The target was a fungal enoyl-CoA hydratase.

Target sequence: MSVPKLETVVITLFKNGVAEIAFNRPKRYNALSPQSYKDWLHALKWAADTNDVKVAVLTGRGKLYTSGQELVLPDPDKKEMQRRRDTTRAVVSAMIQFPKILIGAVNGPSIGFGTTTLALCDVVYAVPEATFTTPFMKLESWVLRKRMRCL

Starting nanobody, numbered sequentially rather than by an antibody scheme: EVQLVESGGGLVEAGGSLRLSCVASGLILSLSVAAWFRQVPGQEREFVSHISIYSGNTYYADSVKGRFTISRDNAKNAMYLQMNELKPDDTAVYYCAARDFFGRSIYNPELYDFWGQGTQVTVSS

Folding the sequences together gives this model.
């Protein structure tokens, strides 16, 4: 009933308790803008706290899962850079602490931060054509945190 | 990284009403739960009410249920506690608190990471 309406992410709650959280910028290859991180975080927090949600599924609309971090010009000032870093860390933290089953449903190419955060899902399904591309990321050192504390 | 500021406390007659406000700044998108606690000098902090920020679910201590209402204004990054039918036993310092995870133990102040400075509520008989 009260599914959030978000700018860059679409949420569908099915009767069986599956919440589908889909990146919804297909014309931009589901690139992760600053608003995308806010919407992603909102969706994760909503799914975690909503009693009707039993399982959450991350996926993408269109041909890609996500093309990764979007370059945004002009460069942000120091405070905006910090807010974006904090929001990114909050997304990772929300995925690590997610209190329900979190599934990655990789519908196509997965690039960058999109690929590294799939490691935080409990199960990942991918179409045969899916590809995974990562740069080396500083996030490796804390991505290995186990979800055991929630149990 | 998150700051909470309470306001709205004061002196009120028994049976009266007050509305407390808590305004958040900083990384507010990370917050999952906000709550009100209260403390009488010489006693431990007592749970009053909580709100789950993204779902809107609320819960109240038995002592305030039916008299107090917690609400949130997303546009203002504010949480409110409407306190009606106030009793002398409601006299306390009221604290706004928040944390960035869901889970059980909403009653335990040790599981809240962010706190305001408190606002005094005094109910005269």
């Amino acid at each position: 009933m009260s599914v959030p309406k978000l700018e860059t992410v679409v949420i569908t709650l099915f009767k069986n308790g599956v919440a589908e959280i889909a990146f919804n910028r297909p014309k931009r290859y589901n690139a992760l803008s600053p608003q995308s991180y806010k919407d992603w975080l909102h969706a994760l927090k909503w799914a975690a706290d909503t009693n009707d949600v039993k399982v959450a599924v991350l996926t993408g609309r269109g041909k890609l899962y996500t093309s990764g971090q979007e370059l945004v010009l002009p460069d942000p000032d120091k405070k905006e850079m910090q807010r974006r870093r904090d929001t990114t860390r909050a997304v990772v933290s929300a995925m690590i602490q997610f209190p329900k089953i979190l599934i990655g449903a990789v519908n196509g190419p997965s690039i960058g931060f999109g690929t590294t955060t799939l490691a935080l899902c409990d199960v990942v399904y991918a179409v045969p054509e899916a590809t995974f591309t990562t740069p080396f990321m500083k996030l490796e050192s804390w991505v290995l945190r186990k979800r055991m504390r929630c149990l | 990284e998150v700051q909470l500021v309470e306001s709205g406390g004061g002196l009120v007659e028994a049976g009266g009403s007050l509305r407390l406000s808590c305004v958040a700044s900083g990384l507010i998108l990370s917050l999952s739960v906000a709550a009100w606690f209260r403390q009488v000098p010489g006693q431990e902090r007592e749970f009053v009410s909580h709100i789950s920020i993204y779902s809107g679910n609320t819960y109240y201590a038995d002592s305030v249920k039916g008299r107090f209402t917690i609400s949130r204004d997303n546009a203002k990054n504010a949480m409110y506690l409407q306190m009606n039918e106030l009793k002398p036993d409601d006299t306390a310092v009221y604290y706004c608190a928040a944390r960035d995870f869901f889970g059980r133990s909403i009653y335990n102040p040790e599981l809240y990471d962010f706190w305001g400075q408190g606002t005094q509520v005094t109910v005269s008989s």

All structures and changes in binding described here were predicted by computer, and none was measured in a laboratory.

The first candidate carried L29I and S30D in the binder's CDR1 loop, where Leu29 lay against target Lys38 and Ser30 made a backbone hydrogen bond to target Lys45. It ranked worse than the starting design, which remained the incumbent. The nanobody could not be placed reliably on the target, so there were no new contacts to interpret.

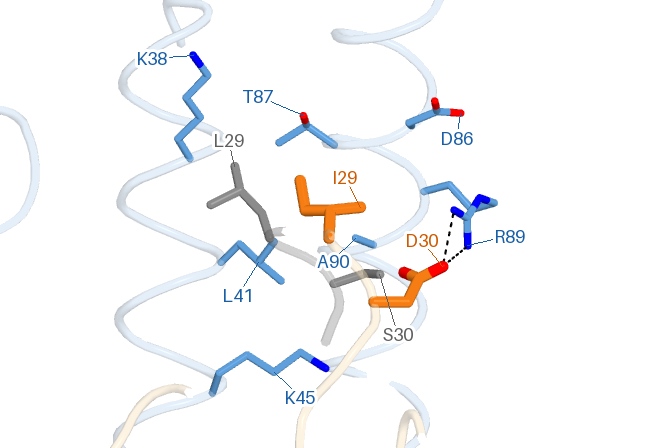
L29I and S30D are shown near target Lys38, Lys45 and Asp86, with old side chains gray, new ones orange and target residues blue. Throughout, dashed lines are the polar contacts of just the one model drawn; the text follows the consensus of the predictions, so the two can differ.

The second candidate combined L29Q with S55R, replacing the leucine beside target Lys38 and a CDR2 serine that touched and hydrogen-bonded to target Asp49. Predicted affinity fell, and the binding orientation was uncertain. An arginine might be expected to suit an aspartate, but it may have been too long for a site where serine already reached its partner.

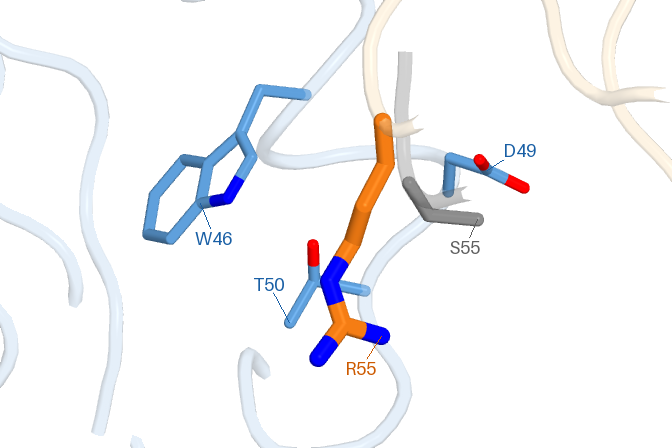
S55R is shown with target Trp46, Asp49 and Thr50.

Next came L29I, S32D and S52F. Besides the leucine at target Lys38, these replaced two hydrogen-bonding residues: Ser32, paired with target Lys45, and Ser52, paired with target Asp49. This candidate was a poorer predicted binder. No dependable complex emerged, and the loss could not be assigned to any one substitution.

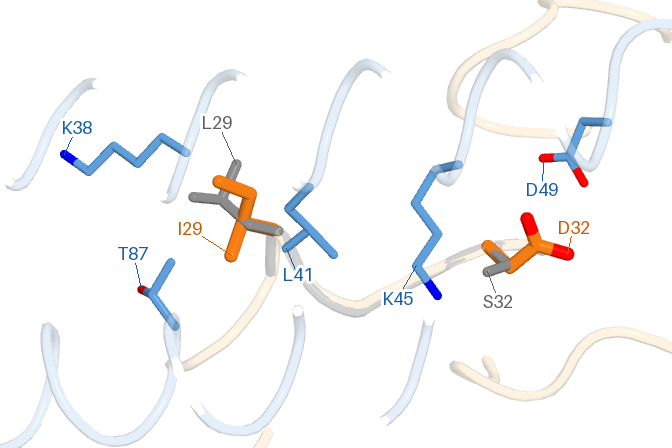
L29I and S32D appear with target Lys38, Leu41, Lys45 and Asp49.

L29F and Y54Q enlarged the residue beside target Lys38 and removed a CDR2 ring that rested on target His42, Lys45 and Trp46. The pair was predicted to weaken binding, and the nanobody had no well-defined position. Glutamine may have been a poor replacement for the broad face of tyrosine, although added bulk at position 29 could also have contributed.

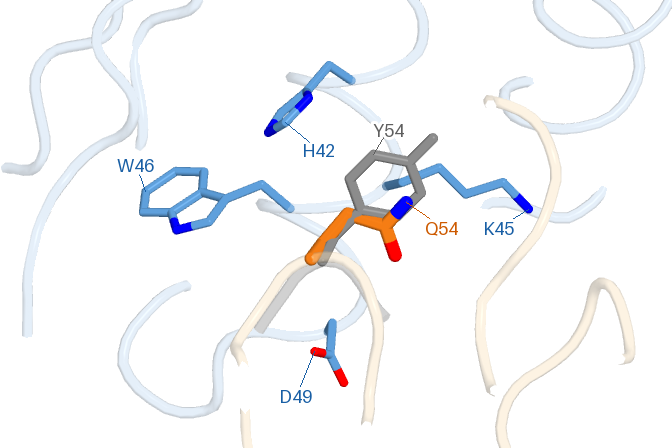
Y54Q is shown among target His42, Lys45, Trp46 and Asp49.

The fifth candidate joined S52F to F101R in CDR3. Ser52 had hydrogen-bonded to target Asp49, while Phe101 had only grazed target Gln97. This candidate ranked better and became the incumbent. Phe52 now lay against Asp49, and Arg101 stayed at the fringe of Gln97. Binder Ser55 lost its backbone hydrogen bond to Asp49, and binder Phe102 left that aspartate and gained contacts with target Ala94, Gln97 and Pro99. These less polar surroundings probably suited its ring better, though either substitution could have caused the shift.

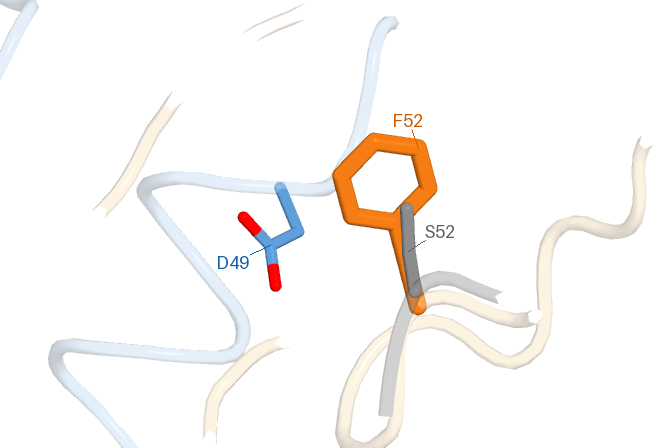
S52F is shown beside target Asp49.

On this new background, L27F, L29K and R101L altered the leucines touching target Asp86 and Lys38, respectively, and the arginine near target Gln97. Predicted affinity fell sharply. The modelled complex was too uncertain to give contacts, but one plausible cost was placing a positively charged lysine near the target's own Lys38.

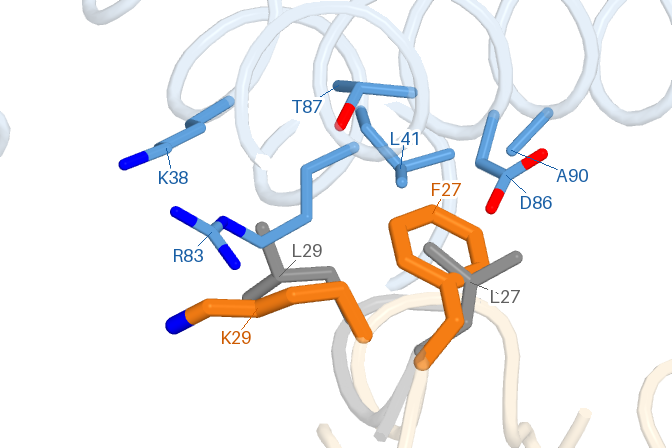
L27F and L29K appear with target Lys38, Leu41, Arg83 and Asp86.

The seventh candidate carried L27E, L31Y and F52K. In the incumbent, Leu27 rested on target Asp86, Leu31 brushed target Lys45, and Phe52 lay on target Asp49. The candidate ranked far worse, with no trustworthy bound arrangement. Glu27 may have been repelled by Asp86, and any attraction between Lys52 and Asp49 was evidently too little to rescue the combination.

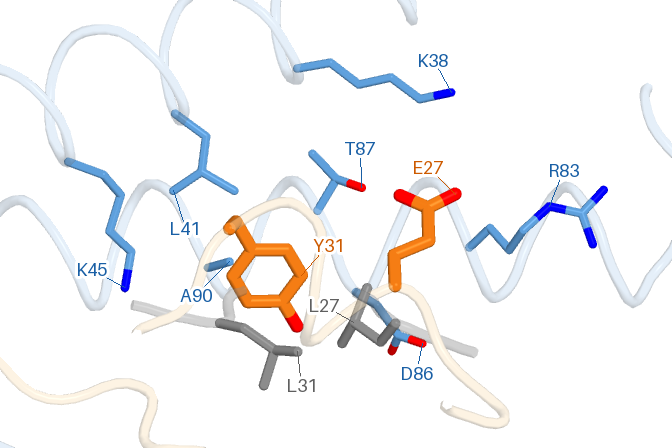
L27E and L31Y are shown with target Leu41, Lys45 and Asp86.

L31R and F52L again changed the binder residues that brushed target Lys45 and lay on target Asp49. The result was a much poorer predicted binder whose placement was unresolved. Arginine could have been repelled by Lys45, while leucine, although hydrophobic, may not have reproduced the fit of a flat ring.

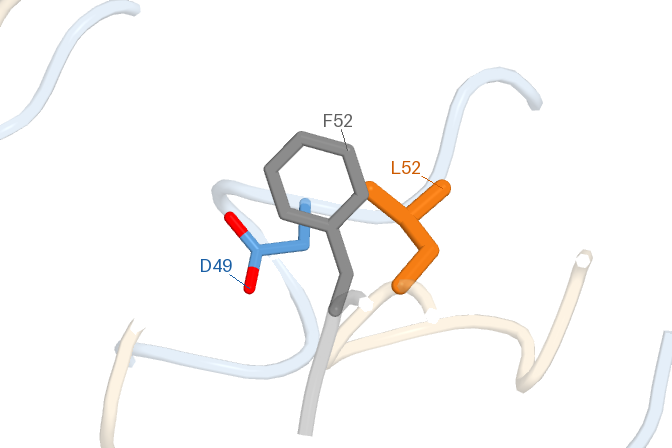
F52L is shown near target Asp49, with the variant superimposed on the incumbent's pose.

The ninth candidate paired F52G, which removed the ring on target Asp49, with N57S, which shortened a residue in light contact with target Asp49 and Asn51. Binding was predicted to weaken. Gly52 scarcely reached Asp49, and Ser57 made only glancing contacts with target Met1 and Asp49. Loss of the ring's packing was the likeliest cause, although it was not tested alone.

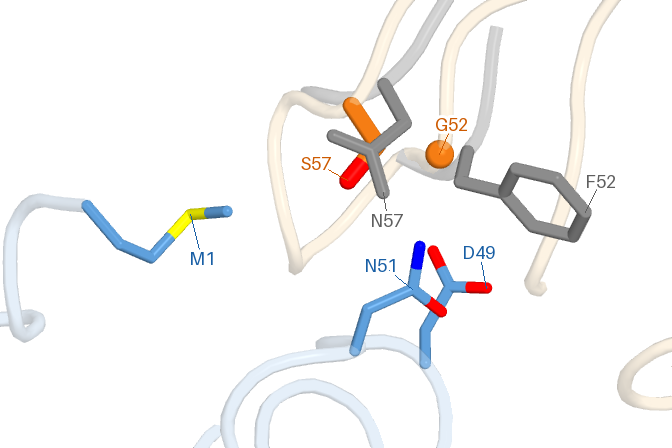
N57S and F52G appear with target Met1, Asp49 and Asn51.

The tenth candidate introduced L29I, S32D and V33S into CDR1. Leu29 had touched target Lys38 and Ser32 had hydrogen-bonded to target Lys45, whereas Val33 had no consistent partner on the target. Predicted affinity rose sharply, and all three substitutions joined S52F and F101R in the incumbent. Ile29 now met target Leu41, a plausible hydrophobic match. Ser33 made no lasting contact, however, and Asp32 sat near the like-charged target Asp49, so the contacts explained the gain only in part.

The third candidate, which ranked below the start, had also contained L29I, S32D and S52F. It lacked only V33S and F101R, suggesting that one or both of these mattered despite making little direct contact, perhaps by shaping the loops.

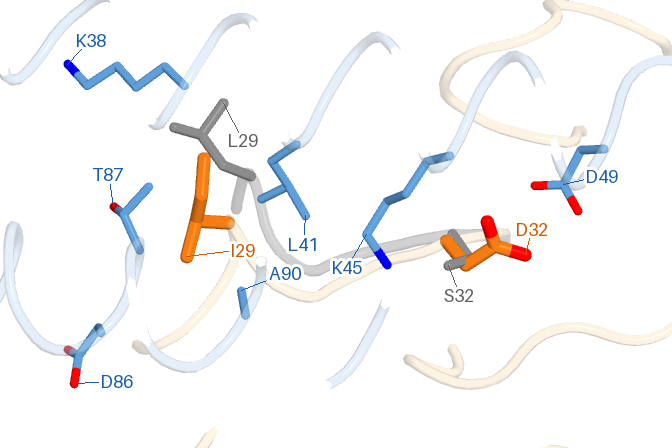
L29I and S32D are shown with target Lys38, Leu41, Lys45 and Asp49.

F52Y and D100W then added a hydroxyl to the ring on target Asp49 and replaced a CDR3 aspartate that skimmed target Lys45. This candidate ranked worse. Tyr52 kept the contact with Asp49, and Trp100 settled against target Gln97, so the contacts offered no clear reason for the decline. The hydroxyl or the bulky indole may have been hard to accommodate.

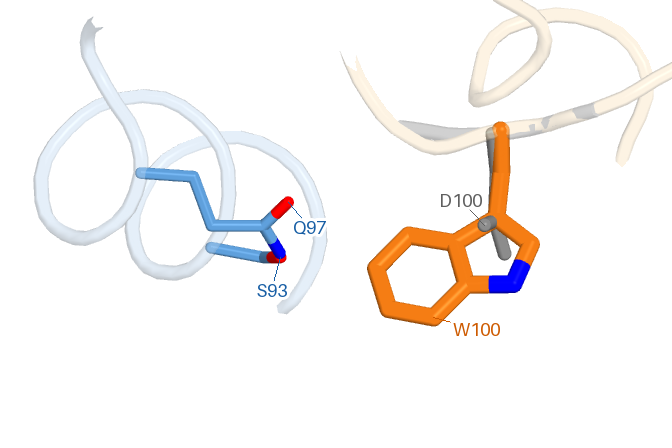
D100W is shown with target Ser93 and Gln97.

The twelfth candidate, with L27G and Y54N, removed the leucine on target Asp86 and the tyrosine spanning target His42, Lys45 and Trp46. It was predicted to bind much more weakly. Gly27 had no stable contact, while Asn54 still touched His42 and Lys45 and hydrogen-bonded to the histidine, but did not reach Trp46. Binder Ile29 and Leu31 also gained backbone hydrogen bonds to Lys45. The new bonds apparently could not make up for the packing lost with two large side chains.

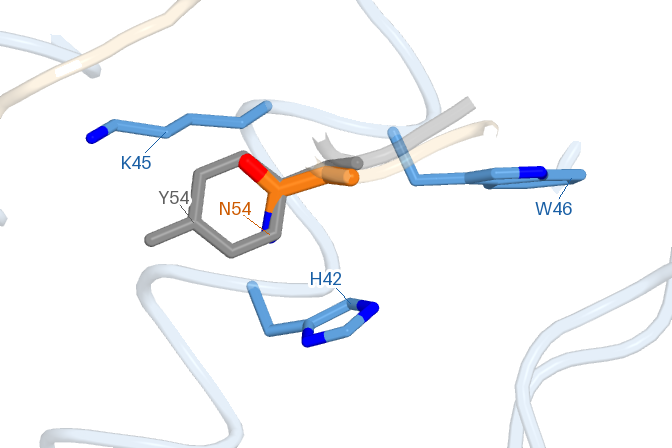
Y54N appears with target His42, Lys45 and Trp46.

S55L, Y59F and F102G were made together. Ser55 had lain against target Asp49, Tyr59 had just reached target Asn51, and Phe102 had nestled among target Lys45, Ala48, Ala94, Gln97, Phe98 and Pro99. Predicted affinity dropped steeply, and no reliable binding mode was found. Stripping the ring from this largely nonpolar patch was probably the main cost, though the CDR2 substitutions could have added to it.

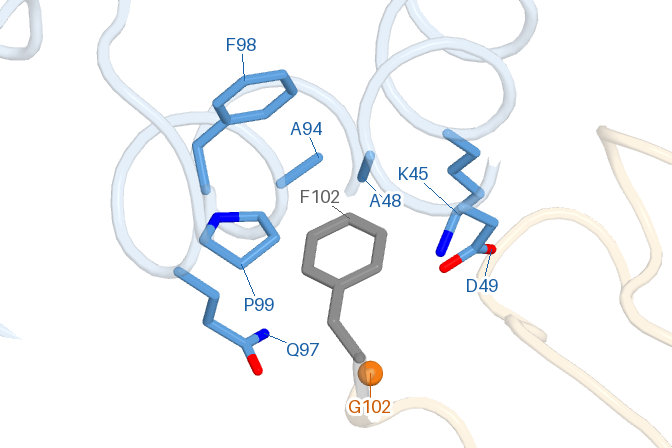
F102G is shown with target Ala48, Ala94, Phe98 and Pro99, with the variant overlaid on the incumbent's pose.

The fourteenth candidate carried N57S, S105D and D113Q. Asn57 had marginal contacts with target Met1 and Asp49, and neither Ser105 nor Asp113 in CDR3 engaged the target consistently. It was a better predicted binder and became the incumbent. None of the new residues held a contact with the target, but binder Ile29 and Leu31 gained backbone hydrogen bonds to target Lys45. The benefit was presumably indirect, and since the same bonds had appeared in the twelfth candidate, they did not by themselves guarantee a gain.

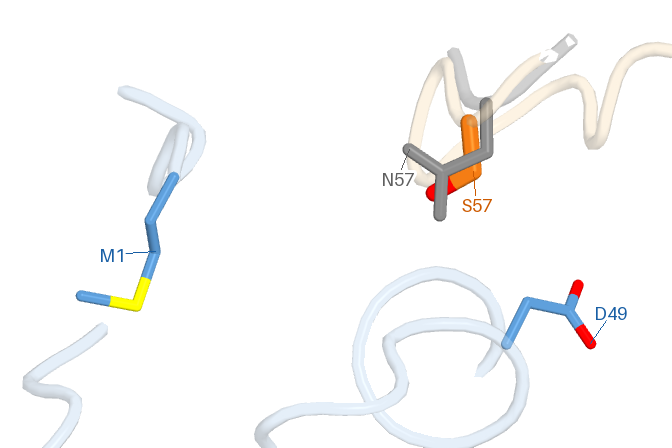
N57S is shown with target Met1 and Asp49.

S30D and D100N changed a serine with a backbone hydrogen bond to target Lys45 and an aspartate that now lightly touched target Gln97. Predicted affinity was essentially unchanged, and the incumbent was retained. Asp30 kept the backbone bond and added a salt bridge to target Arg89, while Asn100 remained at the edge of Gln97. Binder Ile29 lost a contact with target Asp86. That loss, or the cost of removing water from the charged groups, may have offset the salt bridge.

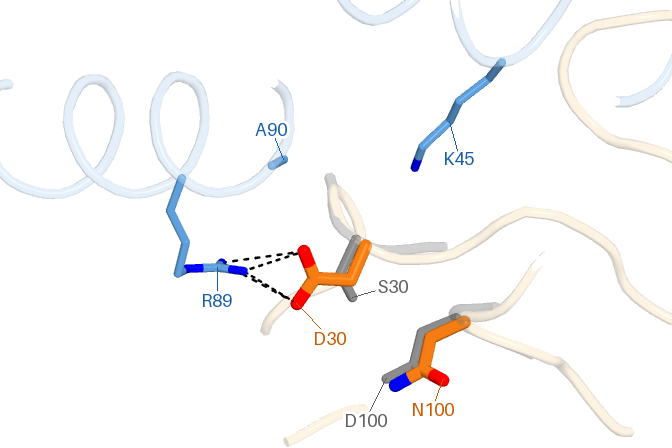
S30D and D100N appear with target Lys45, Arg89 and Ala90.

The best design overall was therefore the fourteenth candidate. It carried L29I, S32D, V33S, S52F, N57S, F101R, S105D and D113Q, ranked far better than the start, and had a confidently modelled interface.

Final sequence: EVQLVESGGGLVEAGGSLRLSCVASGLIISLDSAAWFRQVPGQEREFVSHIFIYSGSTYYADSVKGRFTISRDNAKNAMYLQMNELKPDDTAVYYCAARDRFGRDIYNPELYQFWGQGTQVTVSS

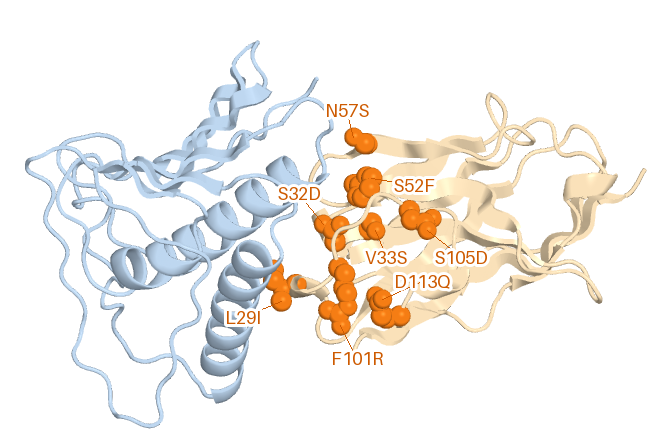
The final complex is shown with the target pale blue, the binder pale orange and the side chains that differ from the start as orange spheres.

On this mostly helical site, the predictions favored nonpolar and aromatic packing supported by hydrogen bonds. In CDR1, that meant aliphatic side chains, with Leu27 on target Asp86 and Ile29 on target Leu41 and Asp86, while the backbone of residues 29 to 31 bonded to target Lys45. In CDR2, it meant the Tyr54 ring against target His42 and Lys45, with Phe52 and the small Ser55 against target Asp49. In CDR3, the Phe102 ring occupied the patch around target Ala48, Ala94, Phe98 and Pro99, and the polar Arg104 hydrogen-bonded to target Asn51 and the backbone of target Asp49.

The predictions disfavored combinations that removed the rings at binder positions 52, 54 or 102, put charges at 27, 29 or 31, or enlarged residue 55. Because substitutions were always tested in groups, these preferences remained inferences. Simple charge matching was a poor guide, since the best design tolerated Asp32 near target Asp49 and a candidate with a new salt bridge gained nothing. The favored course was to preserve the packing side chains while varying the loop residues around them.